Biochemist: A phenylalanine sits between a glycine and an arginine at the edge of a strand in our target, large ribosomal subunit protein bL27. The starting binder is a nanobody, numbered sequentially along its chain rather than by an antibody scheme.

Target: MAHKKAGGSSRNGRDSEGRRLGVKKFGGEIVVSGNIILRQRGTKYHPGANVGLGKDHTIFATTPGNVKFHKGFRGRMFVSVVAEA

Starting nanobody: QVQLQESGGGLVQAGGSLRLSCTASGRTSGIYLMGWFRQAPGKEREFVATVSSSVDYTDYADSVKGRFTISRDNAKNTVYLQMNSLKPEDTAVYYCAAMRGGYRDSEPVESYWGQGTQVTVSS

Folding the sequences together gives this model.
């Protein structure tokens, strides 16, 4: 599957011939606005601080900073960006 | 310290509507979720709805989907719960909650709770 910029839902989360799912940035990794942190089919990971959630459930940074994976509400997993001061 | 102030509870007939409000003050930087829980007499506190502080992401308990709507006004650090088509089983104390922190492995996730507001739905 060729890399695509689009977050279109018609390609959903198929792995071998569709869009690649998974974590694209690890915890602690530095990101800038617009960086994709992970792609997922549903909301296995929920948006925390300083990230956006696309219609295809992609989580992306909305501000520069460090990626943090953390457990939050109802024991669900969240992804945040710790903004640099 | 995050302080949460709820308002909007009261008595309403079944089928009616109420709108709850909750305003956060204090160290609101780092809050990533706000939401509502409820507790009926003799029952455990249960999840109702949440909204992300940075995006339009919402989640609802199955028992309230289609009837309740959570929203936020980030400029006022306020979340709202619009409750429509109320039923007697929605009777409970409704608590506002906020989740803060947990960004580093050593940082705990901190939960903050309001004092609660009573909602009573009469049949």

Structural biologist: Every structure and binding outcome we discuss is computed, not measured. Each variant is made from the best design so far, the parent sequence, and compared with it.

Biochemist: Does L33P, in CDR1, improve complementarity with the target?

Structural biologist: No, predicted binding worsens. Neither version settles into a reliable pose, so no contacts explain the difference. Leucine stays.

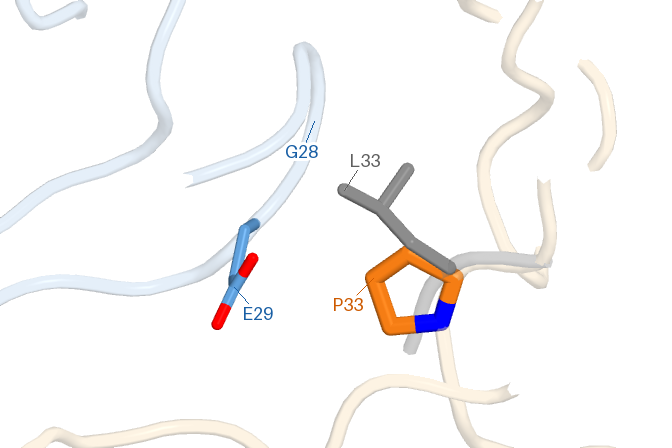
L33P near target G28 and E29, with the old binder laid onto the new pose, the old side chain gray, the new orange and target residues blue. Throughout, dashed lines are the polar contacts of just the one model drawn; the description keeps to bonds found in a majority of the models.

Biochemist: Can you tell me whether G102E, in CDR3, damages the interface?

Structural biologist: It doesn't; predicted binding benefits, and this becomes the parent sequence. A defined pose emerges, with E102 hydrogen-bonding to target K68. That bond uses the binder's backbone, so the gain may reflect loop shape more than charge.

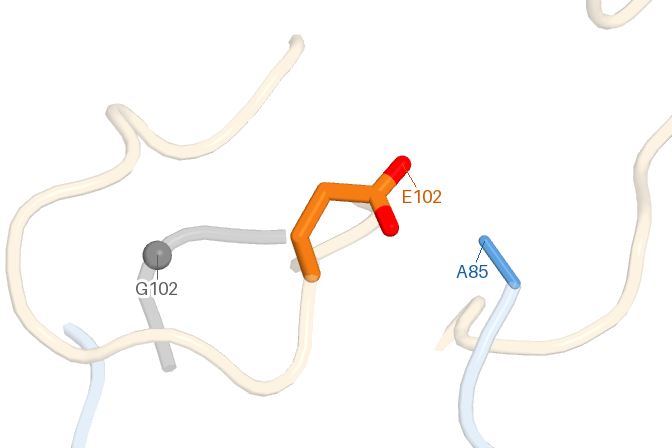
G102E near target A85, with the old binder laid onto the new pose.

Biochemist: Rank Y32P/A97V against the parent sequence.

Structural biologist: The parent is predicted to bind far more strongly. Its CDR1 Y32 lies against target G48, A49, H70, K71 and F78 and hydrogen-bonds to the K71 backbone, while A97 in CDR3 meets target F73. The variant has no dependable pose. Proline cannot cover what that ring covers, though valine may share the blame.

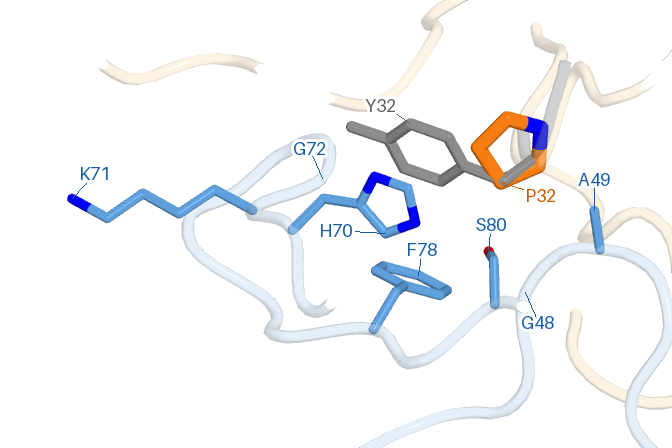
Y32P laid onto the earlier pose, near target G48, A49, H70 and F78.

Biochemist: Assess whether E107W/V109L, in CDR3, damages binding.

Structural biologist: It does; predicted binding suffers badly. In the parent, E107 grazes target K68 and V109 rests on target H70. With both side chains enlarged, the pose becomes uncertain. Crowding is plausible, but I can't assign it to either mutation.

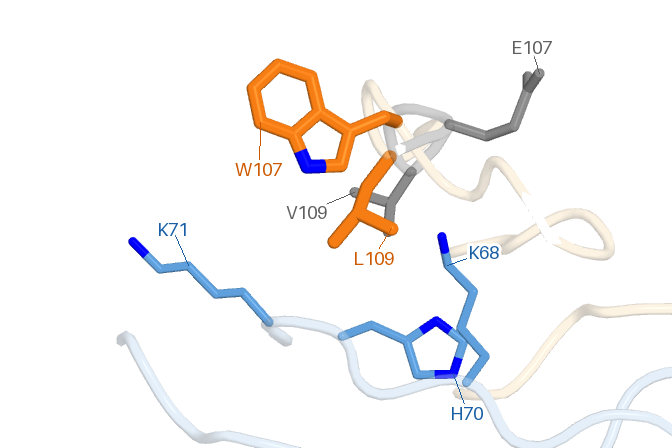
E107W/V109L laid onto the earlier pose, near target K68, H70 and K71.

Biochemist: Is binding better after Y32F/M99L/G101V/D105P, or not?

Structural biologist: Better, the predictions say, and all four carry forward. F32 gives up the hydrogen bond to target K71 but keeps most of the ring's packing. In CDR3, L99 covers target G72 and F73 as methionine does, and P105 just brushes target K68. Glycine at 101 hardly reaches the target, whereas valine sits on its K68, S80 and V82. That added nonpolar contact could outweigh some lost CDR2 contacts, although no mutation is isolated.

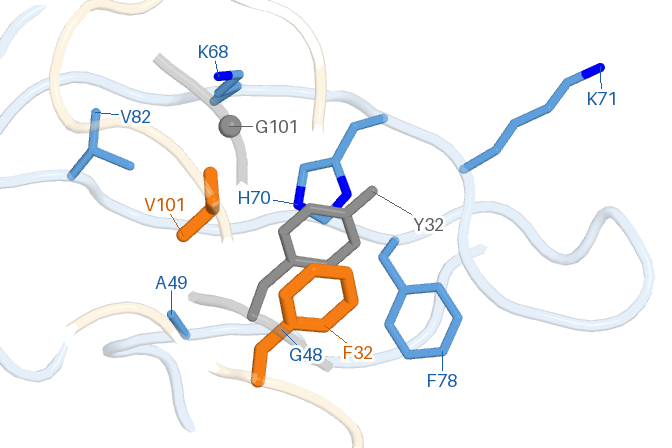
Y32F and G101V with target A49, K68, H70, F78 and V82.

Biochemist: Does F32Y/V101G retain, exceed or fall short of the parent's binding?

Structural biologist: It falls far short in the prediction. Glycine abandons valine's patch on the target strands, and the pose shifts. Y32 hydrogen-bonds to the backbone of target F73, but binder A97 loses that residue's ring and binder Y57 leaves target F78. New hydrogen bonds apparently don't repay the lost packing.

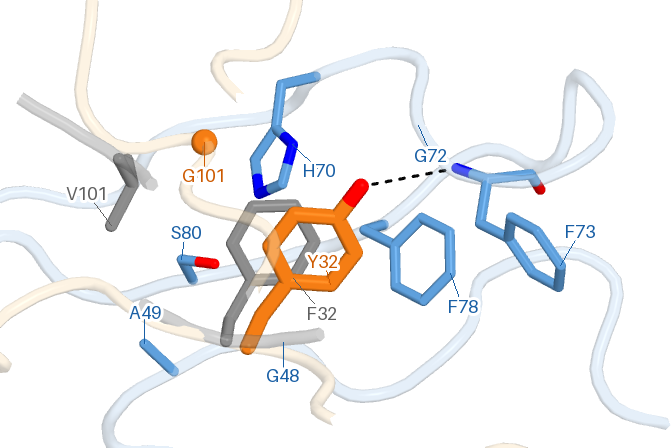
F32Y/V101G with target H70, F73, F78 and S80.

Biochemist: Does G35Y, in CDR1, improve the fit?

Structural biologist: No, modelled binding worsens sharply. Tyrosine packs against target F73, which glycine only skims, but binder T50 loses its contact with that ring, and binder S54 and V55 let go of target G48 and P47. I infer that glycine leaves room the target's phenylalanine needs.

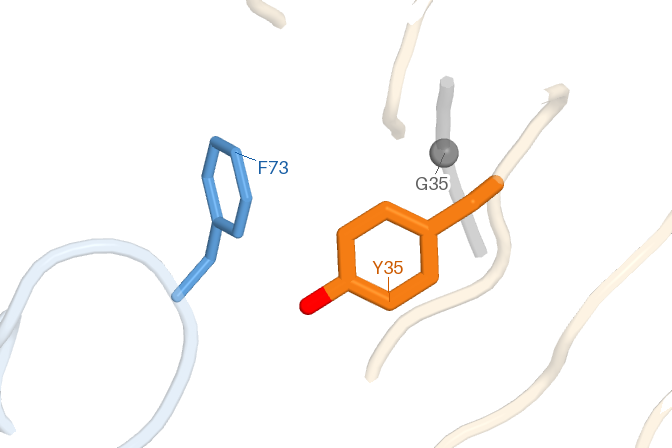
G35Y beside target F73.

Biochemist: Would L33F/R104Y harm the interface?

Structural biologist: Yes, binding is expected to suffer greatly. F33 adds target H70 and G72 to leucine's contacts with F73 and F78, yet binder F32 loses F78. In CDR3, Y104 lacks the backbone hydrogen bond that R104 makes to target K68. The extra ring may displace its neighbour, but either mutation could be responsible.

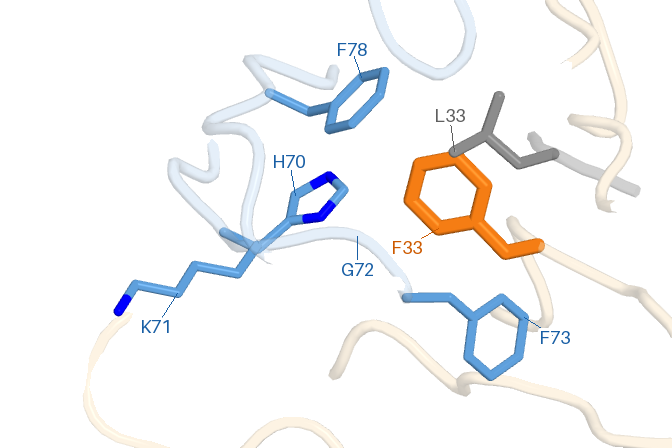
L33F with target H70, G72, F73 and F78.

Biochemist: Which binds more strongly, T50I/Y57T in CDR2 or the parent sequence?

Structural biologist: The parent, by prediction. Isoleucine meets target F73 just as threonine does, but the short T57 finds no stable partner, whereas Y57 lies on target H46 and F78. Binder F37 and A97 also lose target F73, and binder Y60 loses its backbone hydrogen bond to target R74.

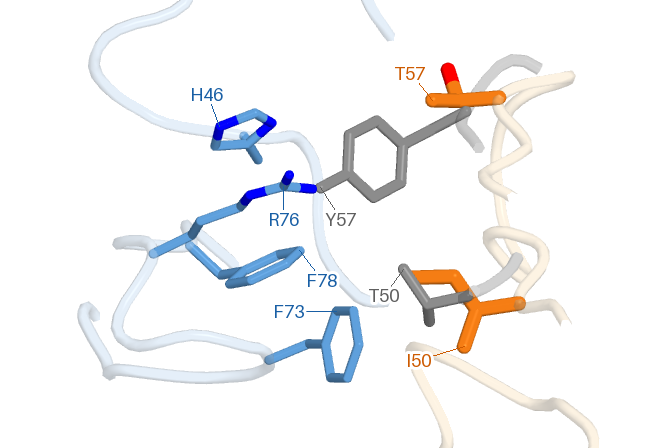
T50I/Y57T with target H46, F73, R76 and F78.

Biochemist: Assess whether Y57I alone damages binding.

Structural biologist: It does; computed binding suffers. Isoleucine contacts target P47 and L53 instead of H46 and F78, and the bond from binder Y60 to target R74 disappears again. Being hydrophobic seems insufficient here, and tyrosine's flat ring and reach probably matter.

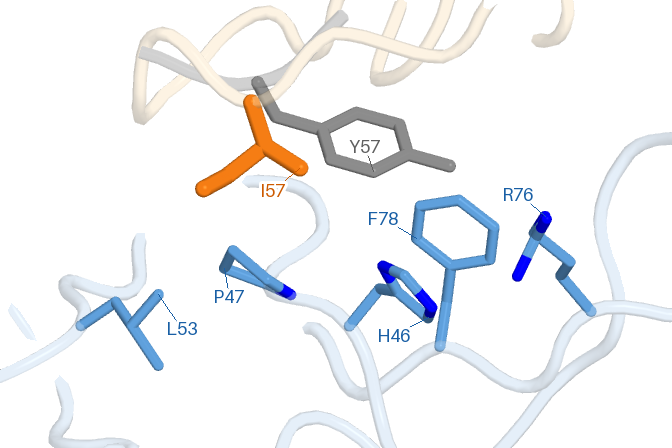
Y57I with target H46, P47, L53 and F78.

Biochemist: Is binding better after Y103P/E107W, in CDR3?

Structural biologist: Yes, it is predicted to be better, and this is the new parent sequence. Position 103 trades target A83 and E84 for V82, while 107 keeps its backbone hydrogen bond to target K68. Proline may stiffen the loop usefully, but the contacts don't clearly explain the gain. E107W also appears in the weaker E107W/V109L, so its company evidently matters.

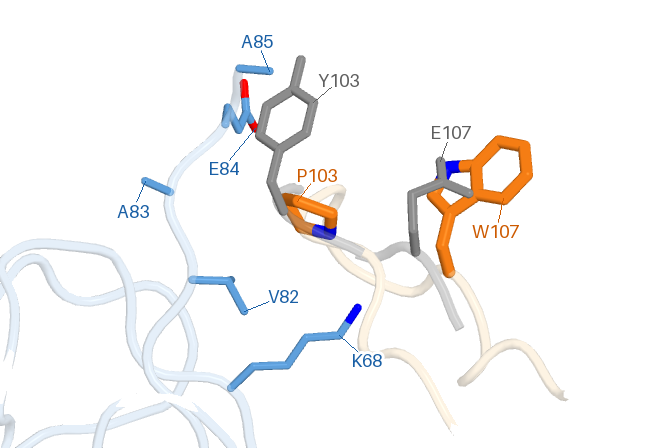
Y103P/E107W with target K68, V82, A83 and E84.

Biochemist: Does D56G/V101G/P103L/R104T keep, beat or fall short of the parent's binding?

Structural biologist: It is computed to fall far short, with no trustworthy pose. In the parent, D56 of CDR2 touches target L53, V101 and P103 share target V82, and the R104 backbone bonds to target K68. Two new glycines remove side chains and probably loosen both loops, though the four effects can't be separated.

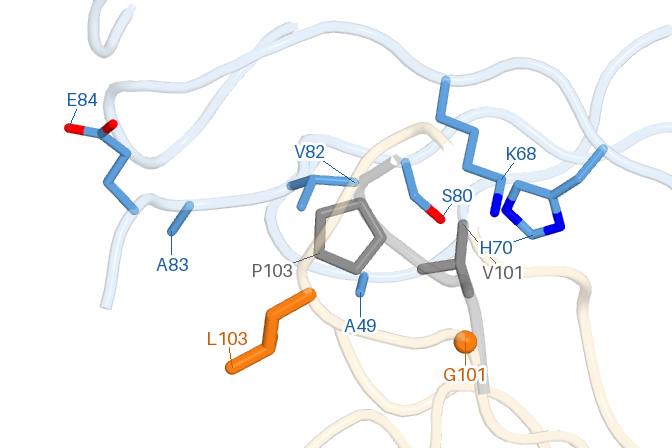
V101G and P103L with target K68, H70, V82 and E84.

Biochemist: Does D59E/P105D improve complementarity?

Structural biologist: No, predicted binding declines. In CDR2, either acid at 59 forms salt bridges with target R74 and R76, but the neighbouring binder Y60 loses its backbone bond to R74. D105 only grazes target K68, and proline has no steady contact here. The longer acid or a looser CDR3 could be the cause.

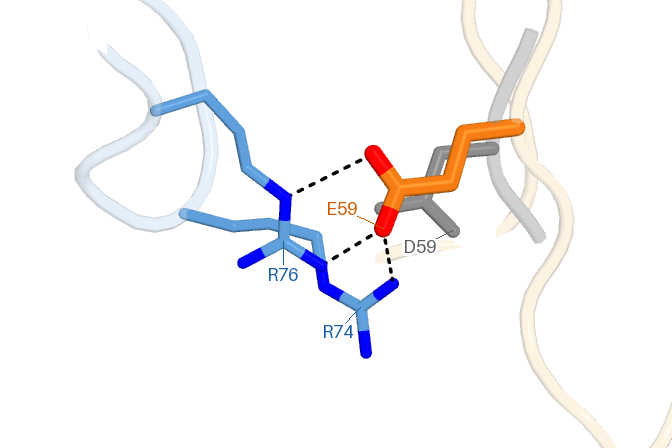
D59E with target R74 and R76.

Biochemist: Can you tell me whether F32Y/S52D damages the interface?

Structural biologist: Yes, predicted binding suffers severely, and the pose becomes unreliable. The parent's F32 nestles among target G48, A49, H70, G72 and F78, while S52 in CDR2 lightly touches target P47. A hydroxyl and a charge may be costly to bury in this largely nonpolar area.

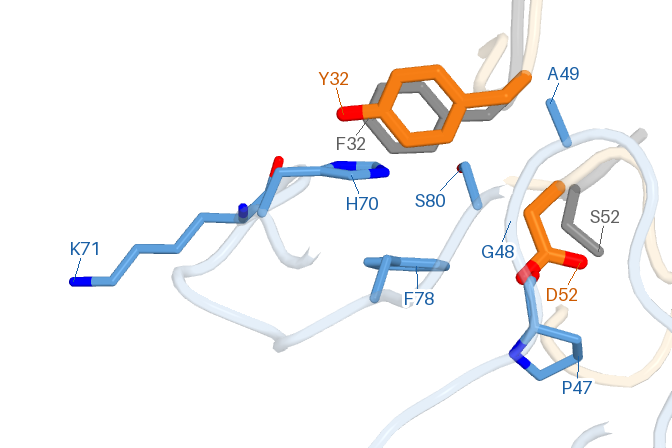
F32Y/S52D laid onto the earlier pose, near target P47, G48, H70 and F78.

Biochemist: Rank L33A/E102G against the parent sequence.

Structural biologist: The variant appears stronger in the predictions and becomes the parent. A33 keeps target F73 but releases G72 and F78. Back at glycine, 102 loses its backbone bond to target K68, as does binder R104. Meanwhile binder Y57 gains packing and a hydrogen bond with target R76, and binder S54 meets target P47. Smaller residues may let the rest seat better, so E102's earlier benefit seems to depend on context.

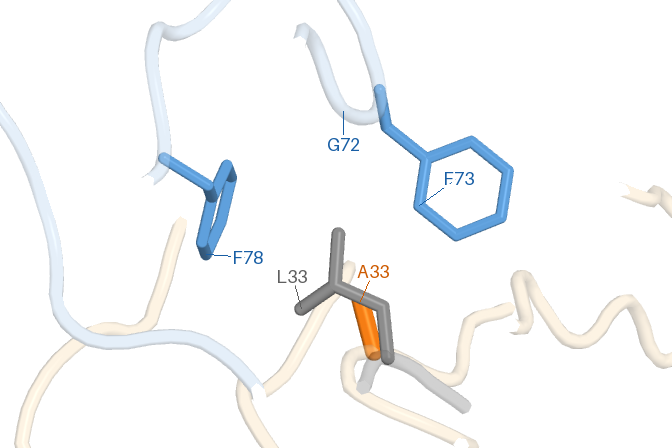
L33A with target G72, F73 and F78.

Biochemist: Assess whether S52D/L99I damages binding.

Structural biologist: It does, in the model. D52 keeps serine's contact with target F78 and adds a hydrogen bond to target H46, while I99 covers target G72 and F73 like leucine. However, binder D56 loses target L53 and binder V101 loses target S80. Those losses may outweigh the new bond.

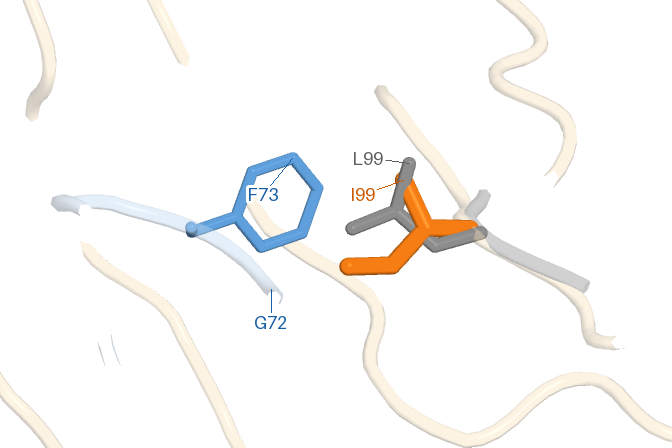
L99I with target G72 and F73.

Biochemist: Is binding better after F32D/V109P, or not?

Structural biologist: Not better; it is predicted to be far worse, without a credible pose. Aspartate puts a small charged group where F32 spans the target from G48 to F78, and proline replaces the valine resting on target H70. Losing the ring is my main suspect, though it isn't tested alone.

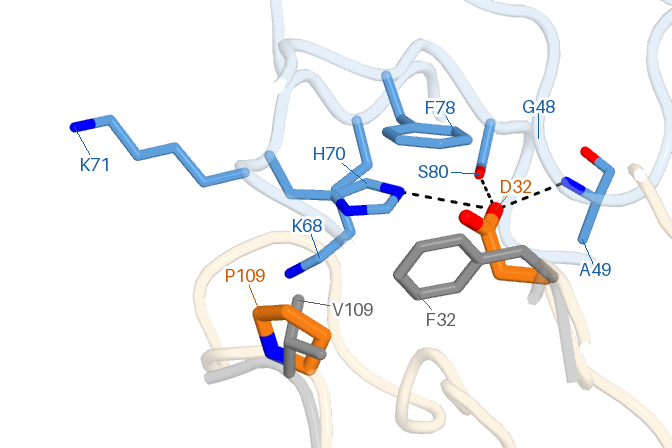
F32D/V109P laid onto the earlier pose, near target A49, H70, K71 and F78.

Biochemist: Does F32Y/S54H/L99K/V101I retain, exceed or fall short of the parent's binding?

Structural biologist: It falls far short of it in the prediction, and the pose moves. Y32 bonds to the backbone of target K71 but loses A49 and G72. H54 slips off target P47, and I101 off target S80. K99 still meets target G72 and F73, but brings a charge to that nonpolar spot. Binder Y57 also loses target R76, so the cost may be spread widely.

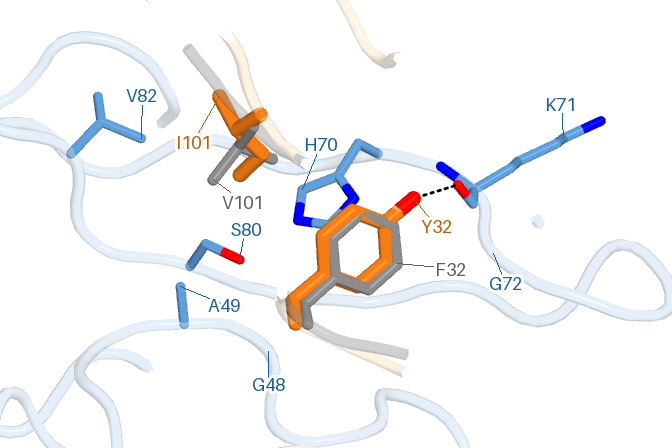
F32Y and V101I with target A49, H70, K71, S80 and V82.

Biochemist: Does P105D/W107E improve complementarity?

Structural biologist: No, predicted binding worsens greatly. In this parent, P105 packs against target N66 and V82 and makes a backbone hydrogen bond to K68, and aspartate loses all three. Position 107 keeps its backbone bond to target K68, and binder G102 and R104 gain their own, but binder V101 leaves target S80 and V82. Again, extra hydrogen bonds don't seem to replace packing.

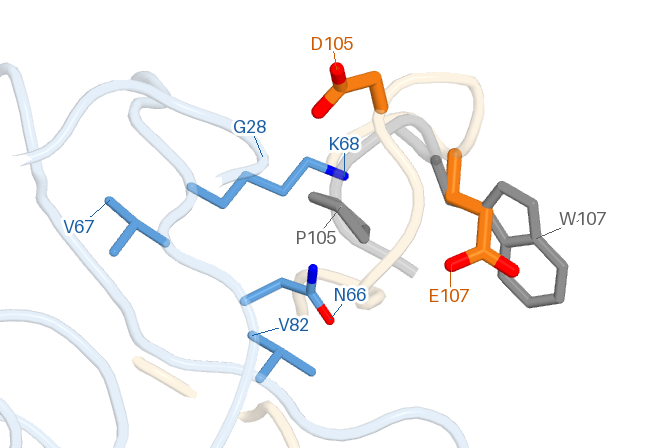
P105D/W107E with target N66, K68 and V82.

Biochemist: Which design is best overall?

Structural biologist: The parent sequence that L33A/E102G produces. It carries Y32F/L33A/M99L/G101V/Y103P/D105P/E107W relative to the start, has a confidently modelled interface and is predicted to bind far better.

Final nanobody: QVQLQESGGGLVQAGGSLRLSCTASGRTSGIFAMGWFRQAPGKEREFVATVSSSVDYTDYADSVKGRFTISRDNAKNTVYLQMNSLKPEDTAVYYCAALRVGPRPSWPVESYWGQGTQVTVSS

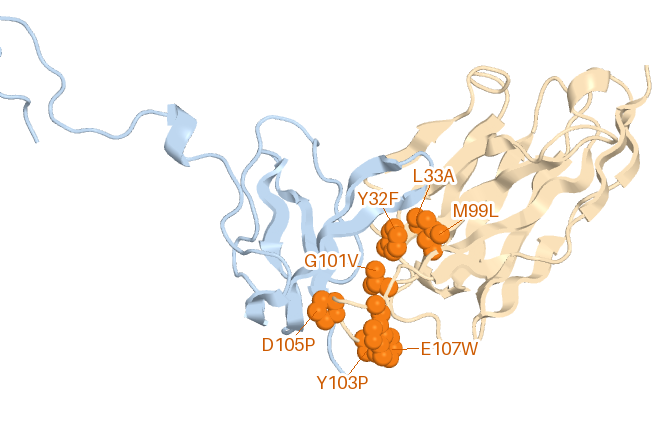
The final complex, with the target pale blue, the binder pale orange and side chains that differ from the start as orange spheres.

Biochemist: What does this target want from a binder?

Structural biologist: The predictions favor a roomy pocket for target F73, lined by binder A33, F37, T50, A97 and L99, with glycine kept at 35. They favor phenylalanine at binder 32 against target G48, A49, H70 and F78, and tyrosine at 57 against target H46, R76 and F78. Aspartate at binder 59 pairs with target R74 and R76.

In CDR3, they favor valine at 101 and proline at 105 against the strands carrying target K68 and V82, with backbone hydrogen bonds from 105 and W107 to K68. Binder P103 and R104 engage target E84, the arginine through a salt bridge, and binder V109 covers target H70.

They disfavor bulk at 35, isoleucine at 57 and, generally, trading packing for hydrogen bonds. Variants that replace F32, remove V101 or P105, or put aspartate at 52 also fare worse, though those mutations always come with others.